The surface we are looking at is mostly helical, with exposed hydrophobic side chains lying among charged ones and a few loop residues at its edges. It belongs to a VHS domain-containing protein from Flavobacteriia, and the binder covering it was a nanobody.

The target: MNIELIKTELAQRVEQLVITRQNSKKATMKVVHKVKSWSDKVAETEDLIHKVYHTLHEVLQQNGIHFKNEIEKEGFVSFMEPTVNDLVIKNMAD

The starting nanobody: QWQLVESGGGLVQAGGSLRLSCTASGRIFRLNIDGWYRQTAGNEREWVAFILINGNTNYADSVKGRFTISRDNAKNTVYLQMNSLKPEDTAVYYCARRVYRWYSPKGIDYWGQGTPVTVSS

Modelled complex:
Amino acid sequence: MNIELIKTELAQRVEQLVITRQNSKKATMKVVHKVKSWSDKVAETEDLIHKVYHTLHEVLQQNGIHFKNEIEKEGFVSFMEPTVNDLVIKNMAD
Amino acid sequence: QWQLVESGGGLVQAGGSLRLSCTASGRIFRLNIDGWYRQTAGNEREWVAFILINGNTNYADSVKGRFTISRDNAKNTVYLQMNSLKPEDTAVYYCARRVYRWYSPKGIDYWGQGTPVTVSS
Repeated sequence: MNIELIKTELAQRVEQLVITRQNSKKATMKVVHKVKSWSDKVAETEDLIHKVYHTLHEVLQQNGIHFKNEIEKEGFVSFMEPTVNDLVIKNMAD
Repeated sequence: QWQLVESGGGLVQAGGSLRLSCTASGRIFRLNIDGWYRQTAGNEREWVAFILINGNTNYADSVKGRFTISRDNAKNTVYLQMNSLKPEDTAVYYCARRVYRWYSPKGIDYWGQGTPVTVSS
């Protein structure tokens, strides 16, 4: 397993997801009435976290990476958590 | 495994200040939303302040300008600086942490046991 290639591919896909969402918002700007509460900010953050973890799953699948057991999977997930955290922070809206 | 421990509560005169601390035991995660809640007798627990994963903060209207939430990720500790305290701020204060993991991307909530704060007039 080449961990740096996985991290790079994850970062690239997450960045593209965020860019695509921003471009879609610009295309539909005729209804820009911002109602941003603290609950909306939390929900946006949780959606981003979900998408980053889902994207990691896809990257692993497409690179043919499978874990022998749950201990091995948990070890990898724990190892990747700093990378996921950094990607979430980098891609959060203001 | 996860344990949140509050400290810094006590008795203070109106107009005074207290600093609450909340330290999480165990592994340091940075995919957390952290917050402070408070509860008076006979009432539901109410939200006071939270801090997002990226450090952005928000406050209940009743504490804006008087309370400040902050986080030290290296110490796994969240703080609530409470200034210009009023008798209405008397409550048991709880810290809470929502931790996001692969298997729980919607988050898992952890609560401290609470620290009492009494503001005398």

All structures and binding effects here were predicted by a model, and experiments might show something different. Residues are numbered sequentially along each chain, without an antibody numbering scheme. Each step mutated the best design so far.

## Step 1: R101V/Y103E

We begin in the binder's CDR3, where Arg101 formed a salt bridge with target Glu81 and Tyr103 rested against target Glu74. With R101V/Y103E, predicted binding was essentially unchanged. Val101 only grazed target Tyr53 and Glu103 found no lasting partner, suggesting that the old contacts were dispensable. The starting design stayed.

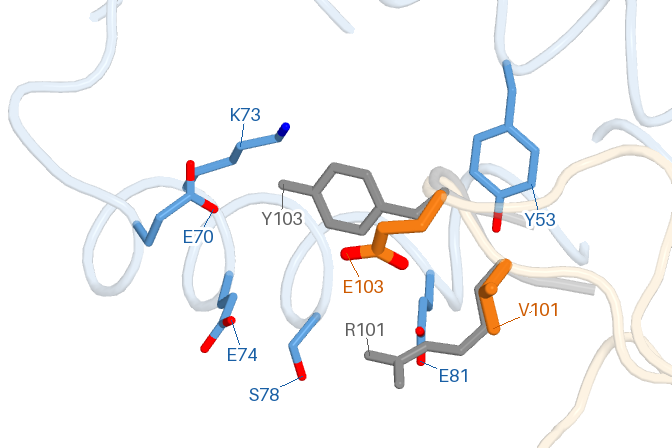
R101V/Y103E near target Tyr53, Glu74 and Glu81, with old side chains gray, new ones orange and target residues blue. Dashes in these pictures mark polar contacts in a single prediction; the description keeps to bonds found in a majority of the models.

## Step 2: R98K

R98K shortened the CDR3 arginine that paired with target Glu46. The variant was predicted to bind about as well, and was not kept. Lys98 lay against target Val42, while binder Ile33 gained target Trp38 and Thr45, perhaps offsetting the lost salt bridge.

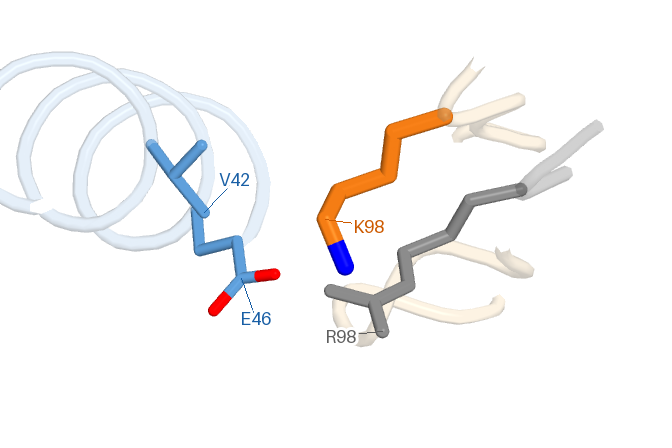
R98K beside target Val42 and Glu46.

## Step 3: L52F

In CDR2, L52F put a ring where leucine touched target Met92. Predicted binding hardly moved, so leucine stayed. The phenylalanine met target Trp38 and Lys41 instead, apparently an even trade.

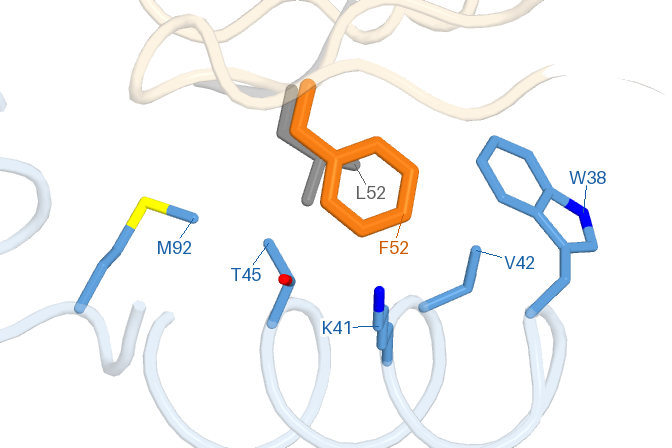
L52F with target Trp38, Lys41 and Met92.

## Step 4: Y100P/Y103H

Y100P/Y103H replaced both Tyr100, which touched target Ile49 and hydrogen-bonded to Glu46, and Tyr103, beside target Glu74. Predicted binding was reduced. The nanobody could not be placed reliably, so contacts cannot tell us why. Losing the ring at 100 or bending CDR3 with proline may have mattered, but neither mutation was tested alone.

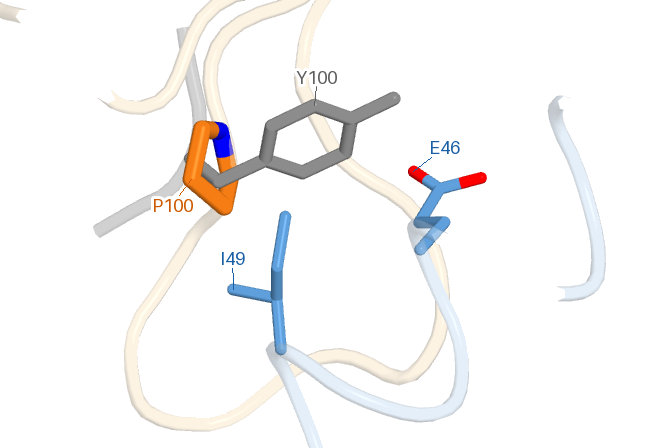
Y100P near target Glu46 and Ile49.

## Step 5: R27K

Arg27, in CDR1, made a hydrogen bond to target Ser78 and a salt bridge with Glu81. R27K left predicted binding about the same and was set aside. The lysine held no consistent contact, so those polar links probably added little, as often happens where water competes for them.

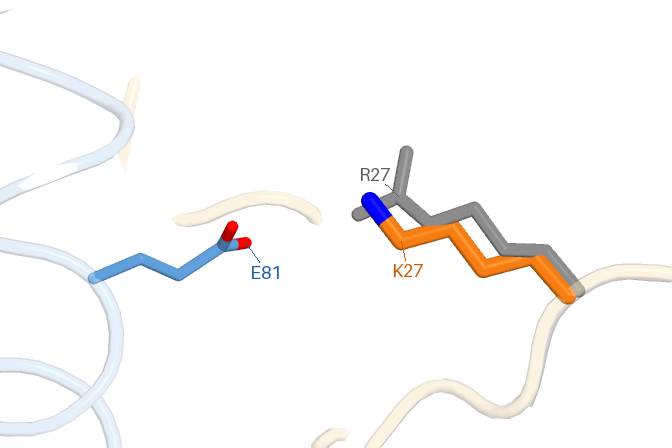
R27K near target Glu81, with the old binder overlaid on the new pose.

## Step 6: L52E

What about a charge in place of the leucine touching target Met92? L52E made no real difference to predicted binding and was not retained. Glu52 formed a salt bridge with target Lys41, and binder Arg30 and Ile33 picked up contacts. The cost of stripping water from the charges may have cancelled those gains.

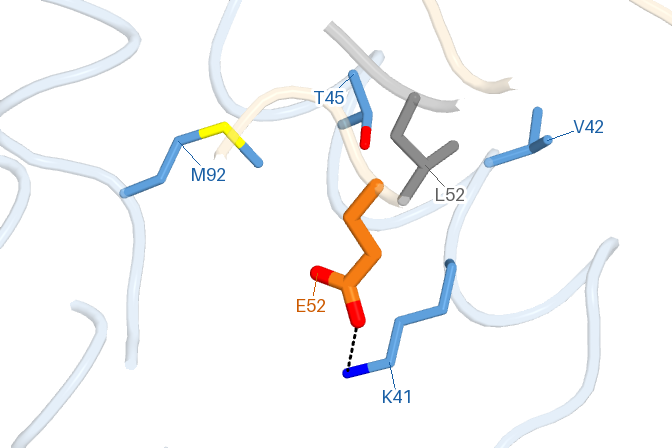
L52E with target Lys41 and Met92.

## Step 7: L31H/W102I

Leu31 of CDR1 sat against target Tyr53, Asn85 and Val88, and Trp102 of CDR3 against target Tyr53, Leu56, Lys73 and Val77. L31H/W102I was predicted to bind far worse. No dependable bound arrangement emerged. Making one side chain more polar and the other smaller plausibly disrupted a shared hydrophobic patch, though we cannot divide the blame.

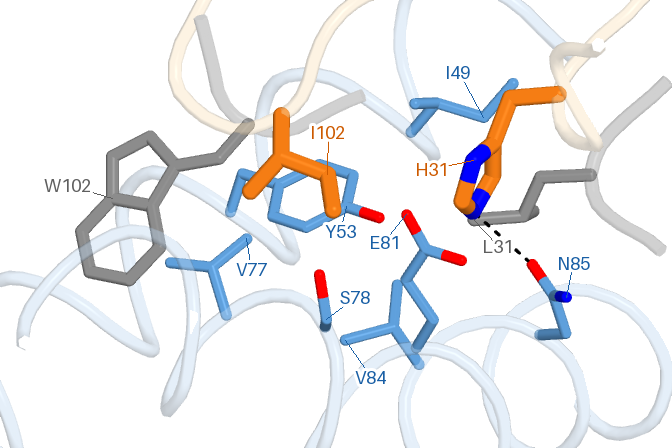
L31H/W102I among target Tyr53, Val77 and Asn85.

## Step 8: N56L

N56L replaced a CDR2 asparagine that just brushed target Asp94. Predicted binding stayed level, and asparagine remained. The leucine leaned on Asp94 and binder Ile33 reached target Trp38, but a nonpolar group presumably gained little beside an acid.

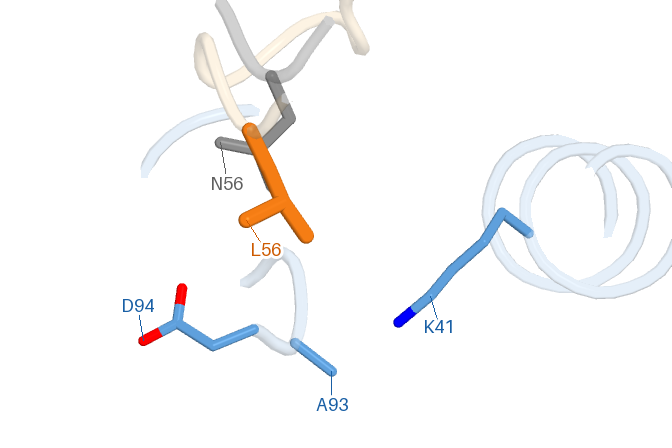
N56L near target Lys41, Ala93 and Asp94.

## Step 9: F50W

Phe50, in CDR2, lay against target Trp38, and F50W enlarged its ring. Predicted binding was effectively unchanged, so the mutation was dropped. Trp50 kept that partner and binder Leu52 joined it, but binder Ile33 lost target Val42 and binder Ile53 lost target Thr45. The extra bulk seemed merely to redistribute the packing.

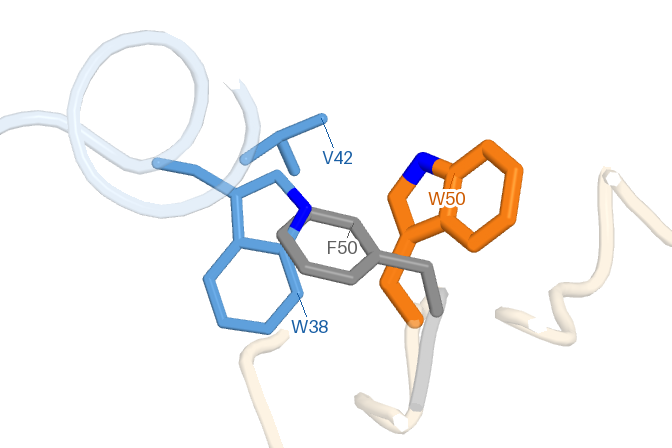
F50W beside target Trp38 and Val42.

## Step 10: L31D

L31D put an acid where the CDR1 leucine met target Tyr53, Asn85 and Val88. This design was predicted to bind worse. Its position on the target was uncertain, but a short, charged side chain was probably a poor substitute in such a nonpolar contact.

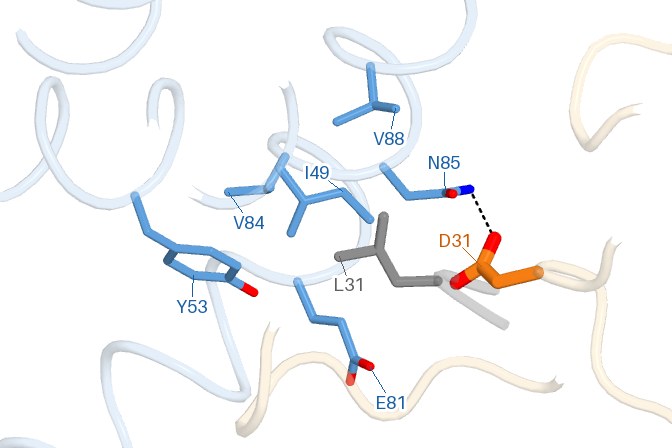
L31D among target Tyr53, Asn85 and Val88.

## Step 11: N54D

Asn54 of CDR2 touched target Met92, and N54D added charge while preserving shape. Predicted binding was much as before, leaving the starting design in place. Asp54 still met Met92, suggesting a contact indifferent to charge. Nearby, binder Leu52 gained target Trp38 and binder Ile53 lost target Thr45.

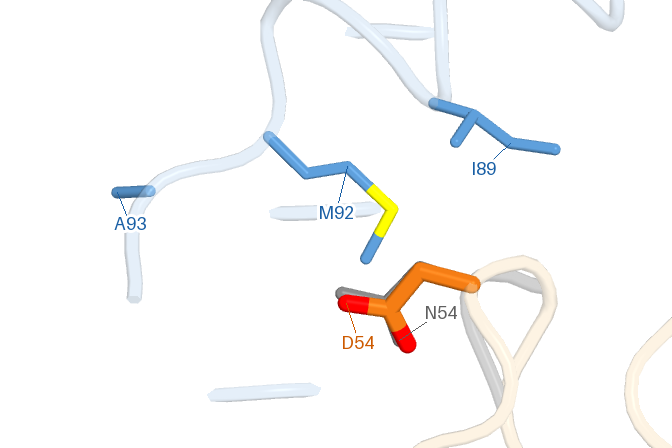
N54D near target Ile89, Met92 and Ala93.

## Step 12: I53P

Next door, binder Ile53 contacted target Thr45, Ile49 and Ile89. I53P improved predicted binding and gave us a new best design so far. Pro53 settled against target Thr45 and Met92. Binder Arg30 reached target Ile89 and binder Asn56 hydrogen-bonded to the backbone of target Ala93, although binder Pro105 left target His50. Proline restricts the backbone, so it may have held CDR2 in a shape suited to this surface.

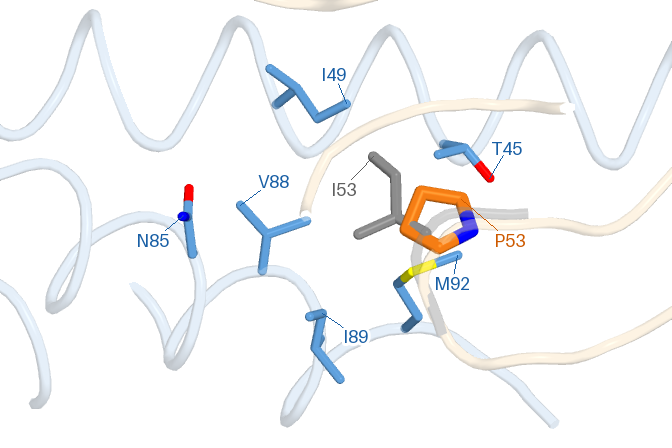
I53P with target Thr45, Ile49, Ile89 and Met92.

## Step 13: L52Y/W102F

In this new background, binder Leu52 touched target Lys41 and Met92, and binder Trp102 touched target Tyr53 and Val77. L52Y/W102F reduced predicted binding. Tyr52 kept only Lys41, whereas Phe102 retained its partners and added target Glu81, Val84 and a backbone hydrogen bond to Tyr53. Losing Met92 or the larger indole ring could have been responsible; the contacts do not settle it.

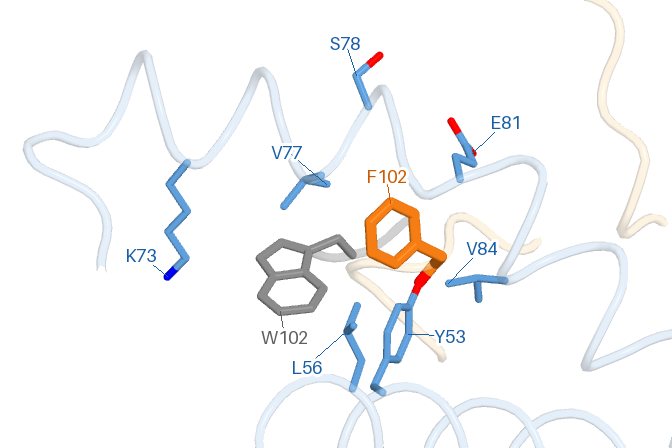
W102F among target Tyr53, Val77, Glu81 and Val84.

## Step 14: P53V

P53V exchanged the proline lying against target Thr45 and Met92 for a branched side chain. The result was predicted to bind worse, so proline stayed. Val53 merely skimmed target Ile89, and the contacts that binder Arg30 and Asn56 had gained in step 12 disappeared. That supported the idea that loop shape mattered here.

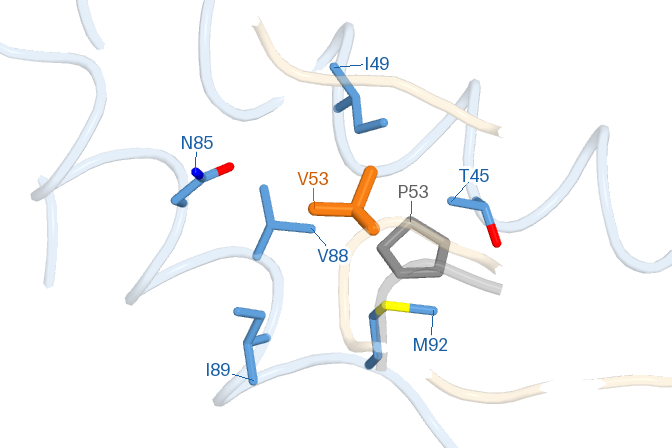
P53V with target Thr45, Ile89 and Met92.

## Step 15: Y100W/R101P

Back in CDR3, Tyr100 touched target Ile49 and hydrogen-bonded to Glu46, while Arg101 paired with target Glu81. Y100W/R101P was predicted to bind better, and both mutations were carried forward.

Trp100 preserved the tyrosine's contacts and extended to target Val42 and Thr45, while Pro101 scarcely reached Glu81. Binder Tyr37 gained target Trp38, and binder Trp47 and Phe50 gained target Ser37, though binder Asn56 lost its bond to Ala93. The broader ring, a stiffer loop or both may have outweighed the missing salt bridge.

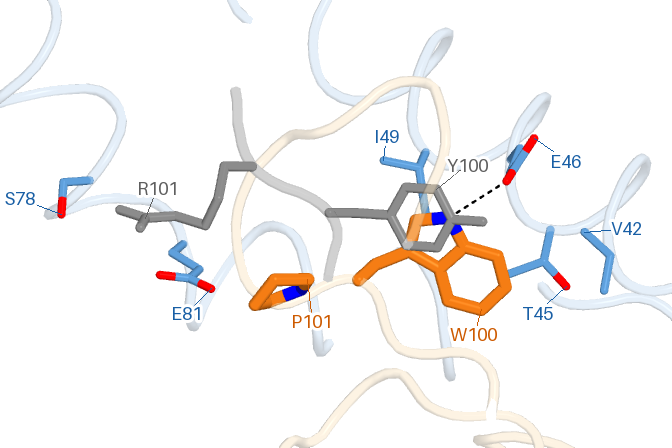
Y100W/R101P with target Val42, Thr45, Glu46, Ile49 and Glu81.

## Step 16: L52I/Y103F

L52I/Y103F altered the leucine against target Lys41 and Met92 and the tyrosine now beside target Tyr53. Predicted binding held steady, and neither mutation was kept. Ile52 had the same partners, while Phe103 made only glancing contact with target Glu74 and Ser78. Both positions appeared to tolerate these conservative swaps.

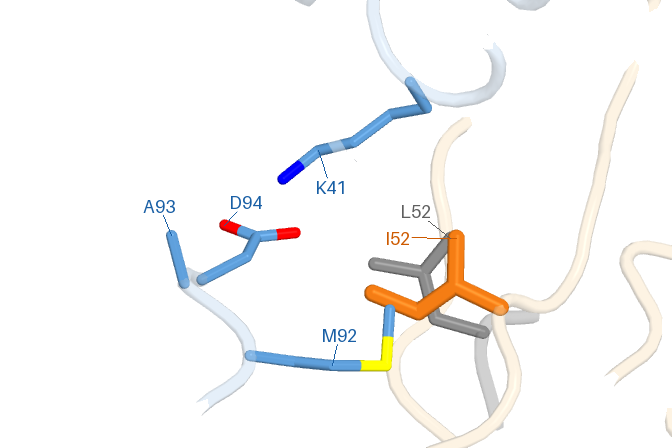
L52I beside target Lys41 and Met92.

## Step 17: L31Y/S104N

Binder Leu31 now nestled among target Ile49, Asn85, Val88 and Ile89, whereas Ser104 of CDR3 had no regular partner. With L31Y/S104N, predicted binding was sharply reduced. Tyr31 and binder Arg30 both lost target Asn85, binder Trp100 lost target Val42, and Asn104 remained unengaged. Tyrosine may have been too bulky for the site, although an effect of Asn104 on its loop cannot be excluded.

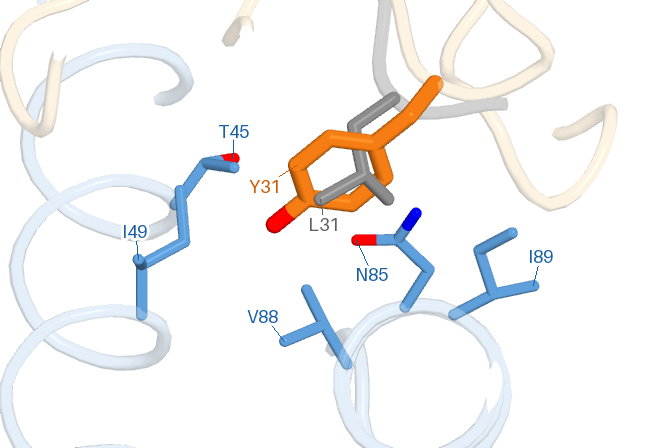
L31Y among target Ile49, Asn85, Val88 and Ile89.

## Step 18: D109E

D109E lengthened a CDR3 acid that had no stable contact with the target. Predicted binding improved, and the mutation was kept. Glu109 hydrogen-bonded to target Trp38, probably thanks to its extra reach. Binder Trp102 also gained contact with target Glu74, a hydrogen bond to Ser78 and a backbone hydrogen bond to Glu81.

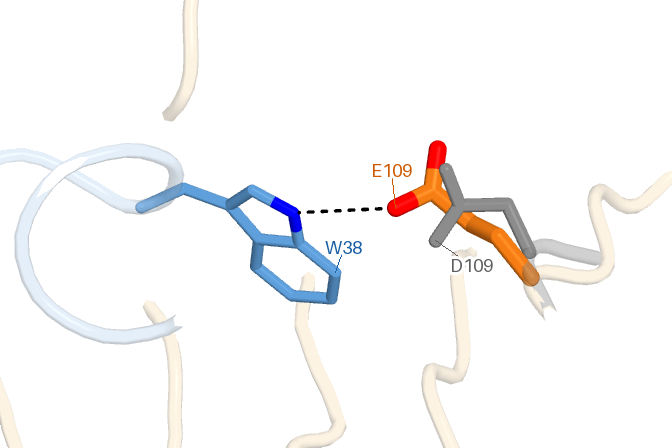
D109E beside target Trp38.

## What this target wants

The best design overall carried I53P/Y100W/R101P/D109E and was predicted to bind far better than the start, with a confidently modelled interface.

Its sequence: QWQLVESGGGLVQAGGSLRLSCTASGRIFRLNIDGWYRQTAGNEREWVAFILPNGNTNYADSVKGRFTISRDNAKNTVYLQMNSLKPEDTAVYYCARRVWPWYSPKGIEYWGQGTPVTVSS

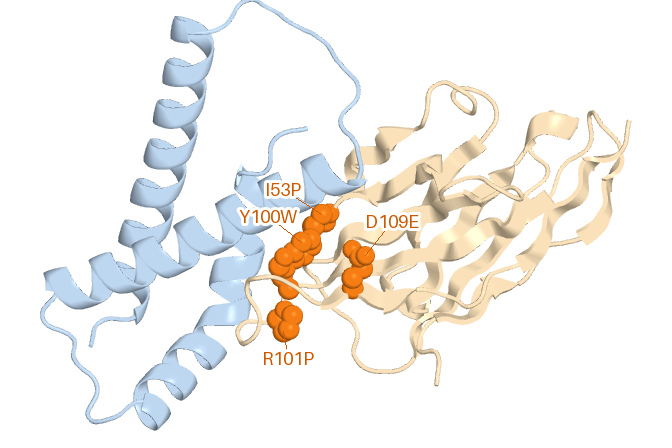
The final complex, with the target pale blue, the binder pale orange and the mutated side chains as orange spheres.

So what should we take away? The predictions favor a hydrophobic core: leucine at binder position 31 against target Ile49, Val88 and Ile89, tryptophan at 100 spanning target Val42 to Ile49, and tryptophan at 102 near target Val77. The evidence for both tryptophans, and for Pro101, came only from paired mutations. Single mutations support proline at 53, beside target Met92, and glutamate at 109, reaching target Trp38.

The predictions argue against aspartate at binder position 31 and valine at 53. Pairs that put histidine or tyrosine at 31, removed the ring at 100 or shrank Trp102 also fared poorly. Salt bridges from binder positions 27, 52, 98 and 101 came or went without a clear predicted effect of their own, so close fit and loop shape look like better priorities here than added charge pairs.